# Design review: a nanobody against the PdeM endonuclease

The target is PdeM, the ligase-associated DNA damage response endonuclease from the Bacteroidota/Chlorobiota group; the chain used may be one domain of it. The binder is a nanobody, and both chains are numbered sequentially as shown.

MINDLPQIKIKDSTFIALPQKAFFWVEEFTLLLSDIHFGKTATFRAAGIAIPEGSTTDDLKRLSDAVELTNAKKIIFLGDLIHHRTGKTRLITEQLKNWIEKRPDKEFILITGNHDKSSDGISEIPQIKVVDELIIRNKFLLRHHPESQKGFFVICGHLHPAVRLRGTGHDSLRLACTHFSKNMAVLQAFGSFTGTSIIRPEPGDTVFMAHDGEVFSIKY

The site combines a greasy patch, target F44 with the loop G48 to I51, with a second loop running from F193 to T196. Around them lie the basic residues K40, R85 and R174 and several histidines, including H83 and H158. All structures and outcomes below were computed, not measured, so each binding effect is a prediction.

Starting binder sequence: QVQLQESGGGLVQAGGSLRLSCAASAAIDDFDMVGWYRQAPGKERAAAAAAFADGSTYAADSVKGRFTISRDNAKNTVYLQMNSLKPEDTAVYYCAAMDPHSDPPDYWGQGTQVTVSS

In silico complex, binder last:
């Protein structure tokens, strides 16, 4: 099952693209994902838009599916886990806390930027280790913002990358993607309802697109 | 800086139709949401309809079935088709867009007046 999914080798590591909009880092037994924005729908409701309830439950189910598919021992969030600006995050925080407490054998790490304060609710979830960035295997640098660092392959989020795929005539499709370049991977946004930024892959780049429960890849 | 420009407002008789346009200076898919708000005389600004990044749409109960939001991505434009107009639909209609990292909507148009006569 997981062996049929698209993957890429970077240095001494193998990264498997998941239909849940996450990556599995095989050698580290680690699930990587970015930009969930739990509580985003509360922002729409505060703006007067009555979005149906259940989006947080749907996102947590998709996250559970990824954990079960991979049996990951560590889950690393590459930033923007809870939508900080609503101030109305208590229910969302409780849902996440309960979800984490059911998985006491798993390690959880949130990577934030140096100017990002912990969200109002993350301090109530002591099982999540919060760091500004993380170096793994002396070769990978995990951070939220897509900033290169000499000597490291950077894994990050924030941009919500997308690629435009063109066919003949008017056939053009904009798909959210994860972008692997020579020295950096920018992860596809995990959360629903997010806008995207078009990227333009260069020769040698690989993009992965999780869409409608499928995963595709294109090598440039 | 994103700019939003509304057009298509005007005077119409009850039962009539109008189509509002909102031209954006950026791709519609760059936003979490692009939508229409309206402010009737003496009322607070309220959401009428919205289109989201995942392709879903919203319409307020007061306009559901009468107003349809749509988009033309090639033109960076969002439309509001307003049918079966009623005098209570009289308002200034504003286009608004929500950036992925912001709340509430960051960008607003100048507004276009819709007046529905009896």

In the starting model, CDR1 faced K40, R174 and the F193 loop, CDR2 covered the greasy patch, and CDR3 ran past T43, R85 and H158. This design was the first reference. Each mutant was compared with the reference of the moment and replaced it only when predicted to be better.

## Trial 1: D54E + Y58F

The outcome of D54E + Y58F for engagement of the target was predicted to be essentially no change, so the reference stayed. Both positions are in CDR2. E54 kept D54's contact with target F193, and F58 kept Y58's contacts with target I49 and A50. The tyrosine hydroxyl had made no hydrogen bond in this reference, which may be why its removal cost so little.

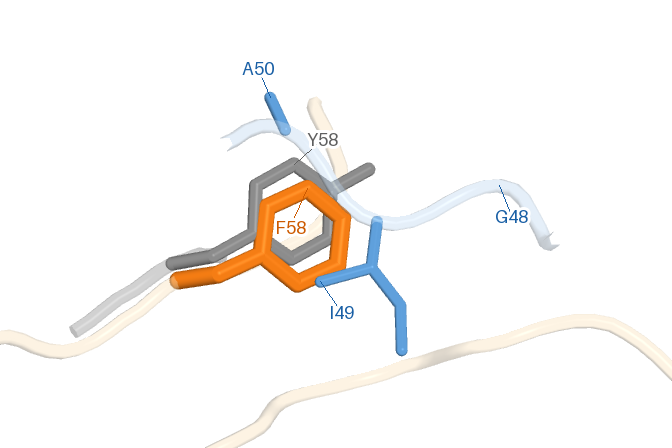
Close-up of Y58F, old side chain gray and new one orange, with target G48, I49 and A50 in blue. Dashes in these pictures mark polar contacts in a single prediction; the text goes by what most predictions agree on, which may be fewer bonds.

## Trial 2: D30S + F52I

Judged against the reference, D30S + F52I was predicted to confer improved binding to the target, and the mutant became the new reference. In CDR1, D30 had formed a salt bridge with target R174, whereas S30 only grazed R174, G195 and T196. In CDR2, I52 held on to F44, I51 and F193 but gave up F52's contact with I49. On paper both mutations lost contacts, so the contacts do not explain the gain, nor do they show which mutation mattered.

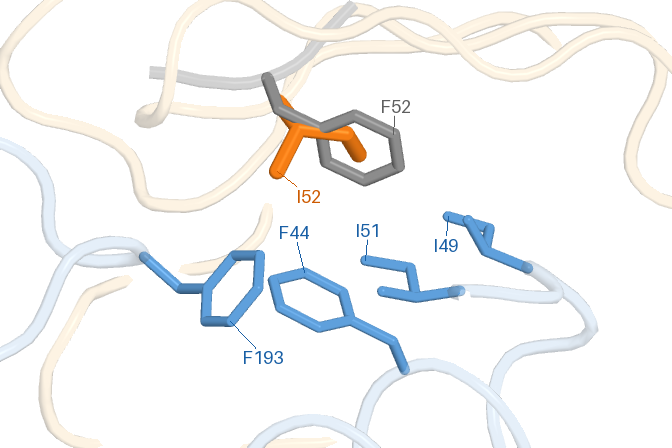
Close-up of F52I, with target F44, I49, I51 and F193.

## Trial 3: M33I + A53R + S102G

The affinity conferred by M33I + A53R + S102G was predicted to trail that of the reference by a wide margin, and the reference stayed. M33 in CDR1 had touched target F44 and I49, A53 in CDR2 had sat against F193 and T194, and S102 in CDR3 had only brushed H115. The mutant gave no reliable placement, so its new contacts cannot be read. A long, charged arginine may have been too bulky where A53 had fitted, but the three mutations were not separated.

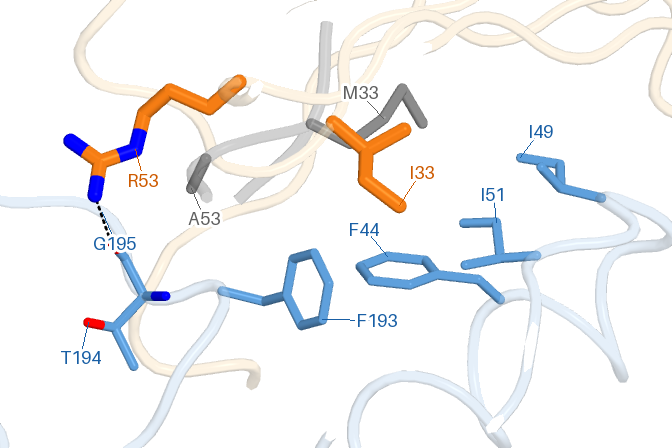
Close-up of M33I and A53R, with target F44, I49, I51, F193, T194 and G195.

## Trial 4: S30L + D54H

Note on S30L + D54H: predicted binding went down sharply, and the reference stayed. S30 had made only marginal contact with target R174, G195 and T196, and D54 had touched F193 alone. Again the model found no trustworthy placement. The modest contacts at stake do not account for so large a drop, and the pair leaves open which mutation was responsible.

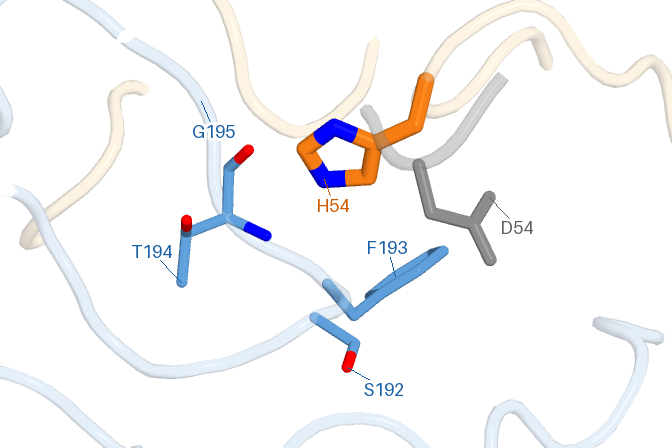
Close-up of D54H, with target S192, F193, T194 and G195.

## Trial 5: D54I + Y58N

If the binder takes on D54I + Y58N, its engagement with the target will likely be severely impaired; the reference stayed. Y58 had lain against target I49 and A50, and in this reference its side chain also hydrogen-bonded to the backbone of G48. D54 had contributed only its contact with F193. No dependable pose emerged for the mutant. Losing the aromatic ring at position 58 is a plausible cause, since asparagine is small and polar, though D54I may have contributed.

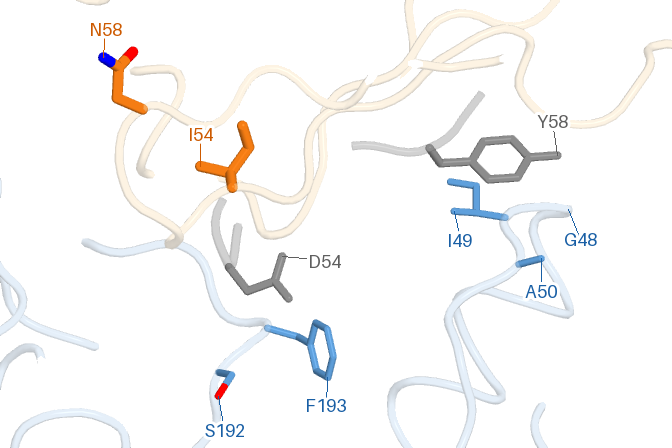
Close-up of D54I and Y58N, the variant laid onto the earlier design's pose, with target G48, I49, A50, S192 and F193.

## Trial 6: S30Y + F31M

The outcome of S30Y + F31M for engagement of the target was predicted to be about no change, so the reference stayed. In CDR1, Y30 gained a backbone-to-backbone hydrogen bond with target T196 and contacts with T196 and S197. M31, like F31 before it, merely skimmed G195. The neighboring D29 also picked up a salt bridge with target R164. The contacts do not show why these additions brought no predicted benefit.

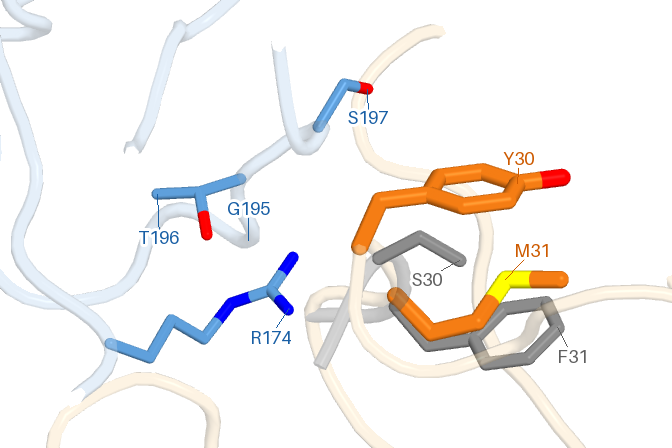
Close-up of S30Y and F31M, with target R174, G195, T196 and S197.

## Trial 7: I52F + M98T

Judged against the reference, I52F + M98T was predicted to confer diminished binding to the target, and the reference stayed. F52 regained contact with target I49 while keeping F44, I51 and F193. In CDR3, however, M98 had rested on F44, and T98 held no lasting contact. Binder D32 also lost its contact with F44, and P105 its contact with target A47. The smaller, more polar threonine probably suited greasy F44 less well, but I52F was not tested apart from it.

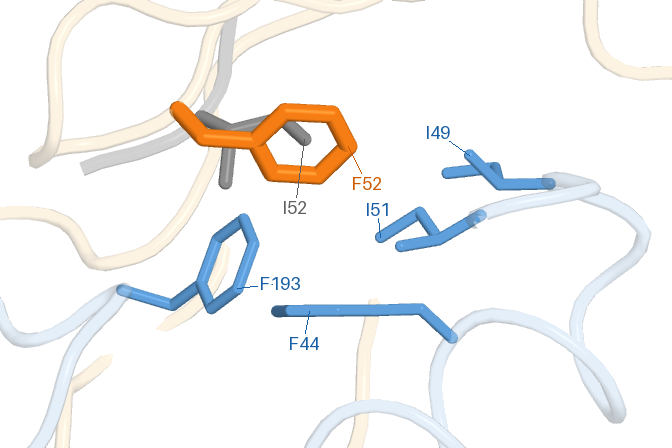
Close-up of I52F, with target F44, I49, I51 and F193.

## Trial 8: S30R + A53P

The affinity conferred by S30R + A53P was predicted to trail that of the reference, which stayed in place. R30 remained at the margin of target R174, G195 and T196, as S30 had been, and P53 kept A53's contacts with F193 and T194. The backbones of P100 and H101 gained hydrogen bonds to K40 and R85, while I52 lost I51. One possible reason for the loss is repulsion between R30 and R174, which carry like charges.

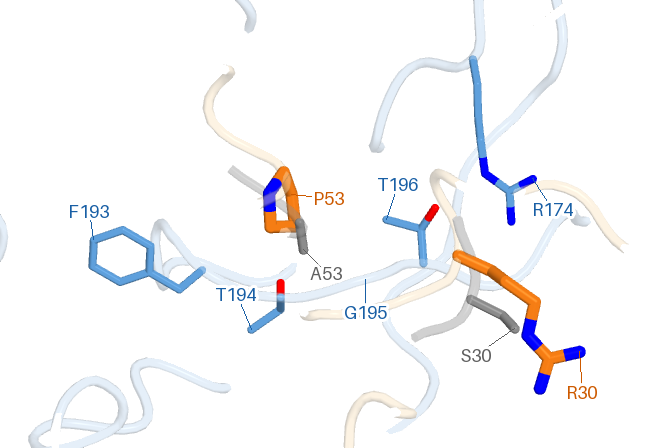
Close-up of S30R and A53P, with target R174, F193, T194, G195 and T196.

## Trial 9: M98Y + P100M + H101T

Note on M98Y + P100M + H101T: predicted binding went down by a large margin, and the reference stayed. All three positions are in CDR3. M98 had covered target F44, P100 had sat against G195, and H101 had both touched H158 and used its side chain to hydrogen-bond to that residue's backbone. The mutant had no pose worth interpreting. Threonine is much smaller than histidine, so the H158 contact may have suffered, but three simultaneous mutations prevent any firm assignment.

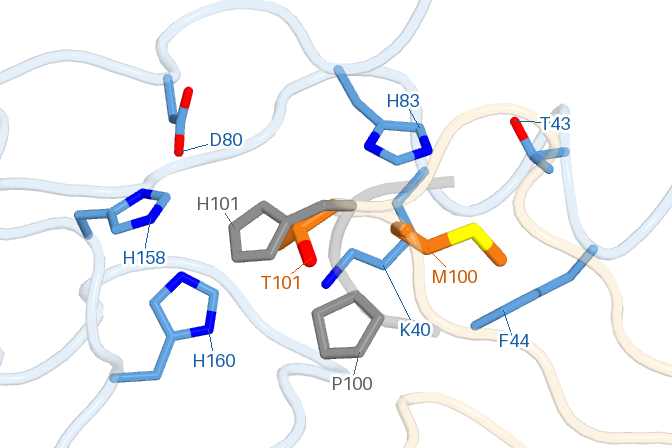
Close-up of P100M and H101T, with target K40, T43, F44, D80, H83, H158 and H160.

## Trial 10: D32G + D54G + Y58G

If the binder takes on D32G + D54G + Y58G, its engagement with the target will likely be badly impaired; the reference stayed. D32 in CDR1 had formed a salt bridge with target K40, touched F44 and hydrogen-bonded through its side chain to the backbone of G195. D54 had met F193, and Y58 had covered I49 and A50 while bonding to the backbone of G48. The mutant could not be placed with confidence. Glycine has no side chain with which to replace any of this, a likely cause of the drop, though the share of each position is unknown.

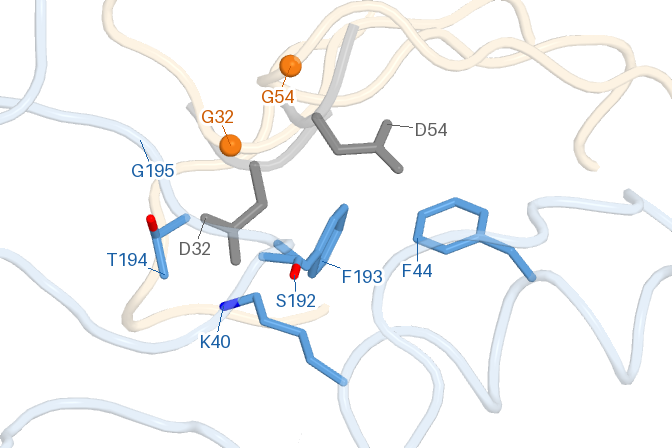
Close-up of D32G and D54G, with target K40, F44, S192, F193, T194 and G195.

## Trial 11: D29E + Y58W

The outcome of D29E + Y58W for engagement of the target was predicted to be an improvement, and the mutant became the new reference. In CDR1, E29 kept its contact with target R174 and the backbone-to-backbone hydrogen bond with T196, although the salt bridge D29 had made with R174 was absent from this model. In CDR2, W58 touched I49, A50 and also I51, and its side chain hydrogen-bonded to the backbone of A50 instead of G48. The larger aromatic surface over this greasy loop may have helped, but D29E was not tested separately.

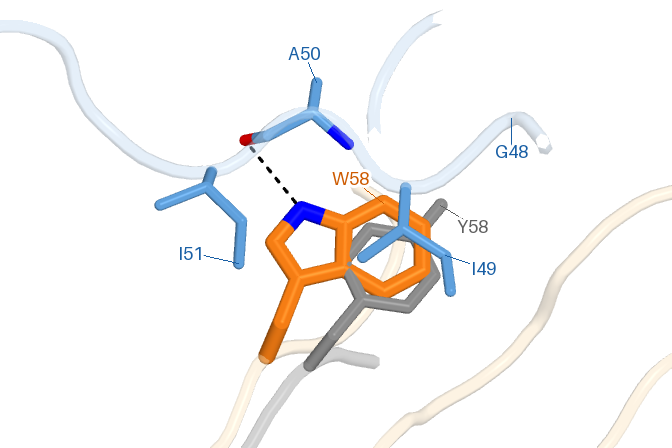
Close-up of Y58W, with target G48, I49, A50 and I51.

## Trial 12: I52L + A53V + P104R

Judged against the reference, I52L + A53V + P104R was predicted to confer practically no change in binding to the target, so the reference stayed. L52 kept I52's contacts with target F44, I51 and F193, and V53 kept A53's contacts with F193 and T194. In CDR3, neither P104 nor R104 held a stable contact, while the backbone of S102 gained a hydrogen bond to H83. The CDR2 replacements were similar in size and equally nonpolar, which fits the flat result.

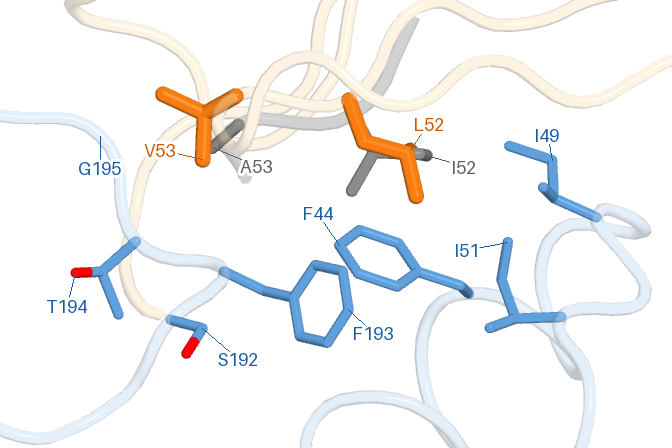
Close-up of I52L and A53V, with target F44, I49, I51, S192, F193, T194 and G195.

## Trial 13: M33F + D99S + S102A

The affinity conferred by M33F + D99S + S102A was predicted to exceed that of the reference, and the mutant became the new reference. M33 had touched only target I49 in this reference; F33 reached F44, A47 and I49. In CDR3, position 99 had no lasting contact before or after, and A102 came just within reach of T43 and H83. W58 lost its contact with I51. The broader nonpolar contact of F33 is a reasonable explanation, but the other two mutations cannot be excluded.

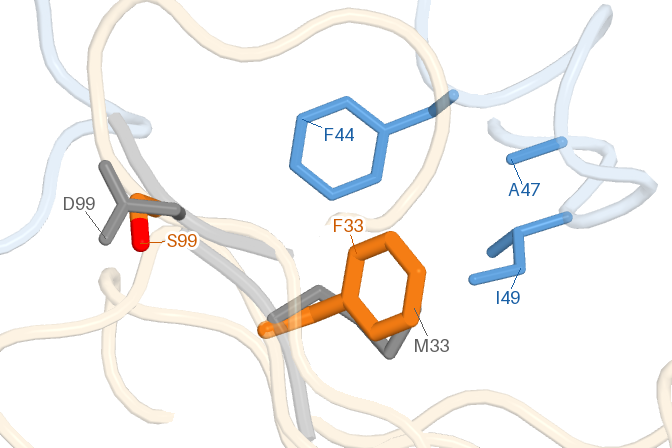
Close-up of M33F and D99S, with target F44, A47 and I49.

## Trial 14: F31Y + D32M

Note on F31Y + D32M: predicted binding went down heavily, and the reference stayed. Y31 stayed on the fringe of target G195, as F31 had. D32 lost its salt bridge with K40 and its side-chain hydrogen bond to the backbone of G195; M32 instead lay against F44, H83 and T194. S30 gained hydrogen bonds to R174 and to the backbone of T196, evidently without compensating. The likeliest reason is that uncharged methionine could not replace the aspartate opposite K40.

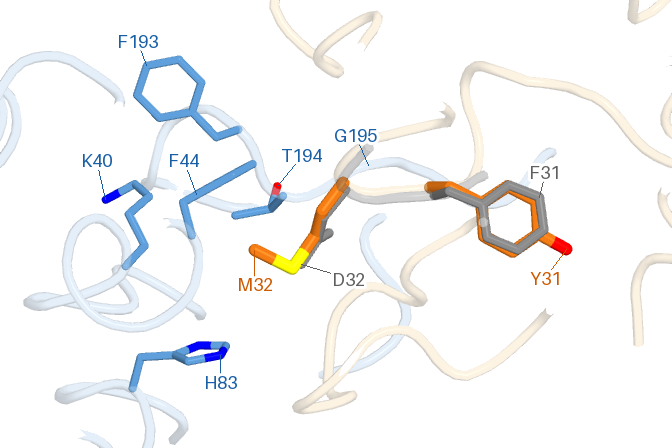
Close-up of F31Y and D32M, with target K40, F44, H83, F193, T194 and G195.

## Trial 15: D54G + P104E

If the binder takes on D54G + P104E, its engagement with the target will likely be enhanced; the mutant became the new reference. G54 gave up D54's contact with target F193. In CDR3, P104 had touched nothing consistently, whereas E104 formed a salt bridge with R85. D103 lost its contact with T43. The new pairing of opposite charges probably helped, though the share owed to D54G is unresolved.

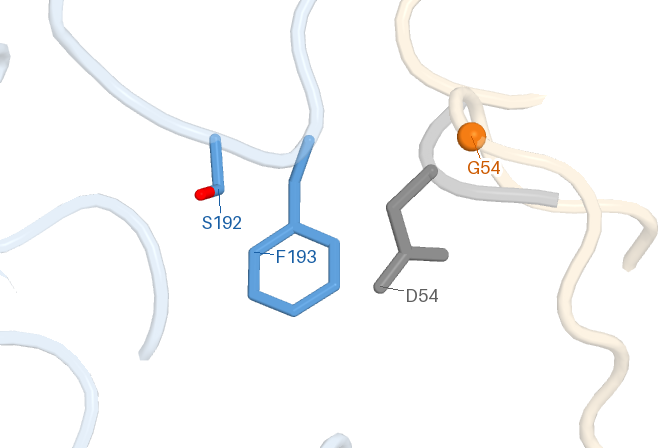
Close-up of D54G, with target S192 and F193.

## Trial 16: H101F + A102M

The outcome of H101F + A102M for engagement of the target was predicted to be a loss, and the reference stayed. F101 spread over target H37, H158 and H160 but could not keep the side-chain hydrogen bond H101 had made to the backbone of H158. The backbone hydrogen bond from A102 to H83 also disappeared, leaving M102 in slight contact with T43 and H83. P105 lost target A47. The missing hydrogen bonds may have outweighed the added aromatic contact.

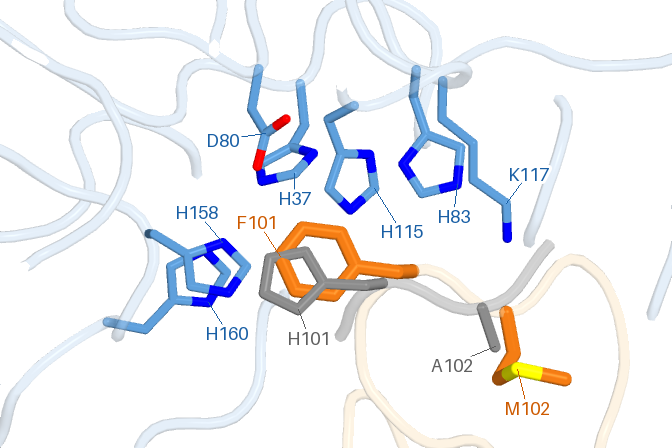
Close-up of H101F and A102M, with target H37, D80, H83, H115, K117, H158 and H160.

## The final design

The best design overall was the D54G + P104E mutant, predicted to bind far better than the starting binder. It carried D29E, D30S, M33F, F52I, D54G, Y58W, D99S, S102A and P104E, and its modelled interface was a confident one.

Final binder sequence: QVQLQESGGGLVQAGGSLRLSCAASAAIESFDFVGWYRQAPGKERAAAAAAIAGGSTWAADSVKGRFTISRDNAKNTVYLQMNSLKPEDTAVYYCAAMSPHADEPDYWGQGTQVTVSS

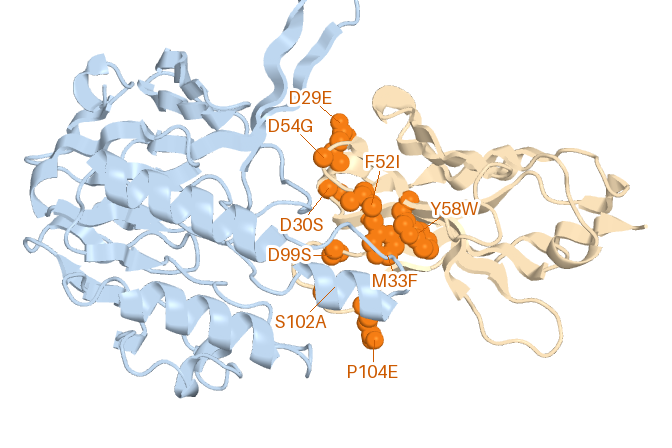
The whole final complex, target pale blue and binder pale orange, with side chains that differ from the start shown as orange spheres.

## What this target wants from a binder

The predictions favor a large aromatic side chain at binder position 58, over target G48 to A50. Tyrosine and phenylalanine performed alike, tryptophan came with a gain, and asparagine and glycine appeared only in mutants that fell sharply. Position 33 favors phenylalanine against F44, A47 and I49, with the caveat that it was tested alongside other mutations. Position 52 accepts isoleucine or leucine; phenylalanine there looked less favorable, but never in isolation.

Acidic residues suit the basic rim. D32 is the one to protect: it pairs with K40 and bonds to the backbone of G195, and both mutants that lost it fell heavily. An acid at position 29, aspartate or glutamate, faces R174, and E104 pairs with R85. At position 30, serine or tyrosine was acceptable, while arginine and leucine occurred in losing mutants.

Position 53 favors a small nonpolar residue, alanine or valine, beside F193 and T194; arginine and proline are best avoided, though each was tested in company. In CDR3, the predictions favor keeping M98 over F44, P100 beside G195 and H101 at H158, with small A102 next to H83. Position 54 appears to need no target contact, since glycine sat in the best design, but histidine and isoleucine there remain suspect. The role of position 99 is unresolved. Testing the paired mutations one at a time would settle much of the remaining doubt.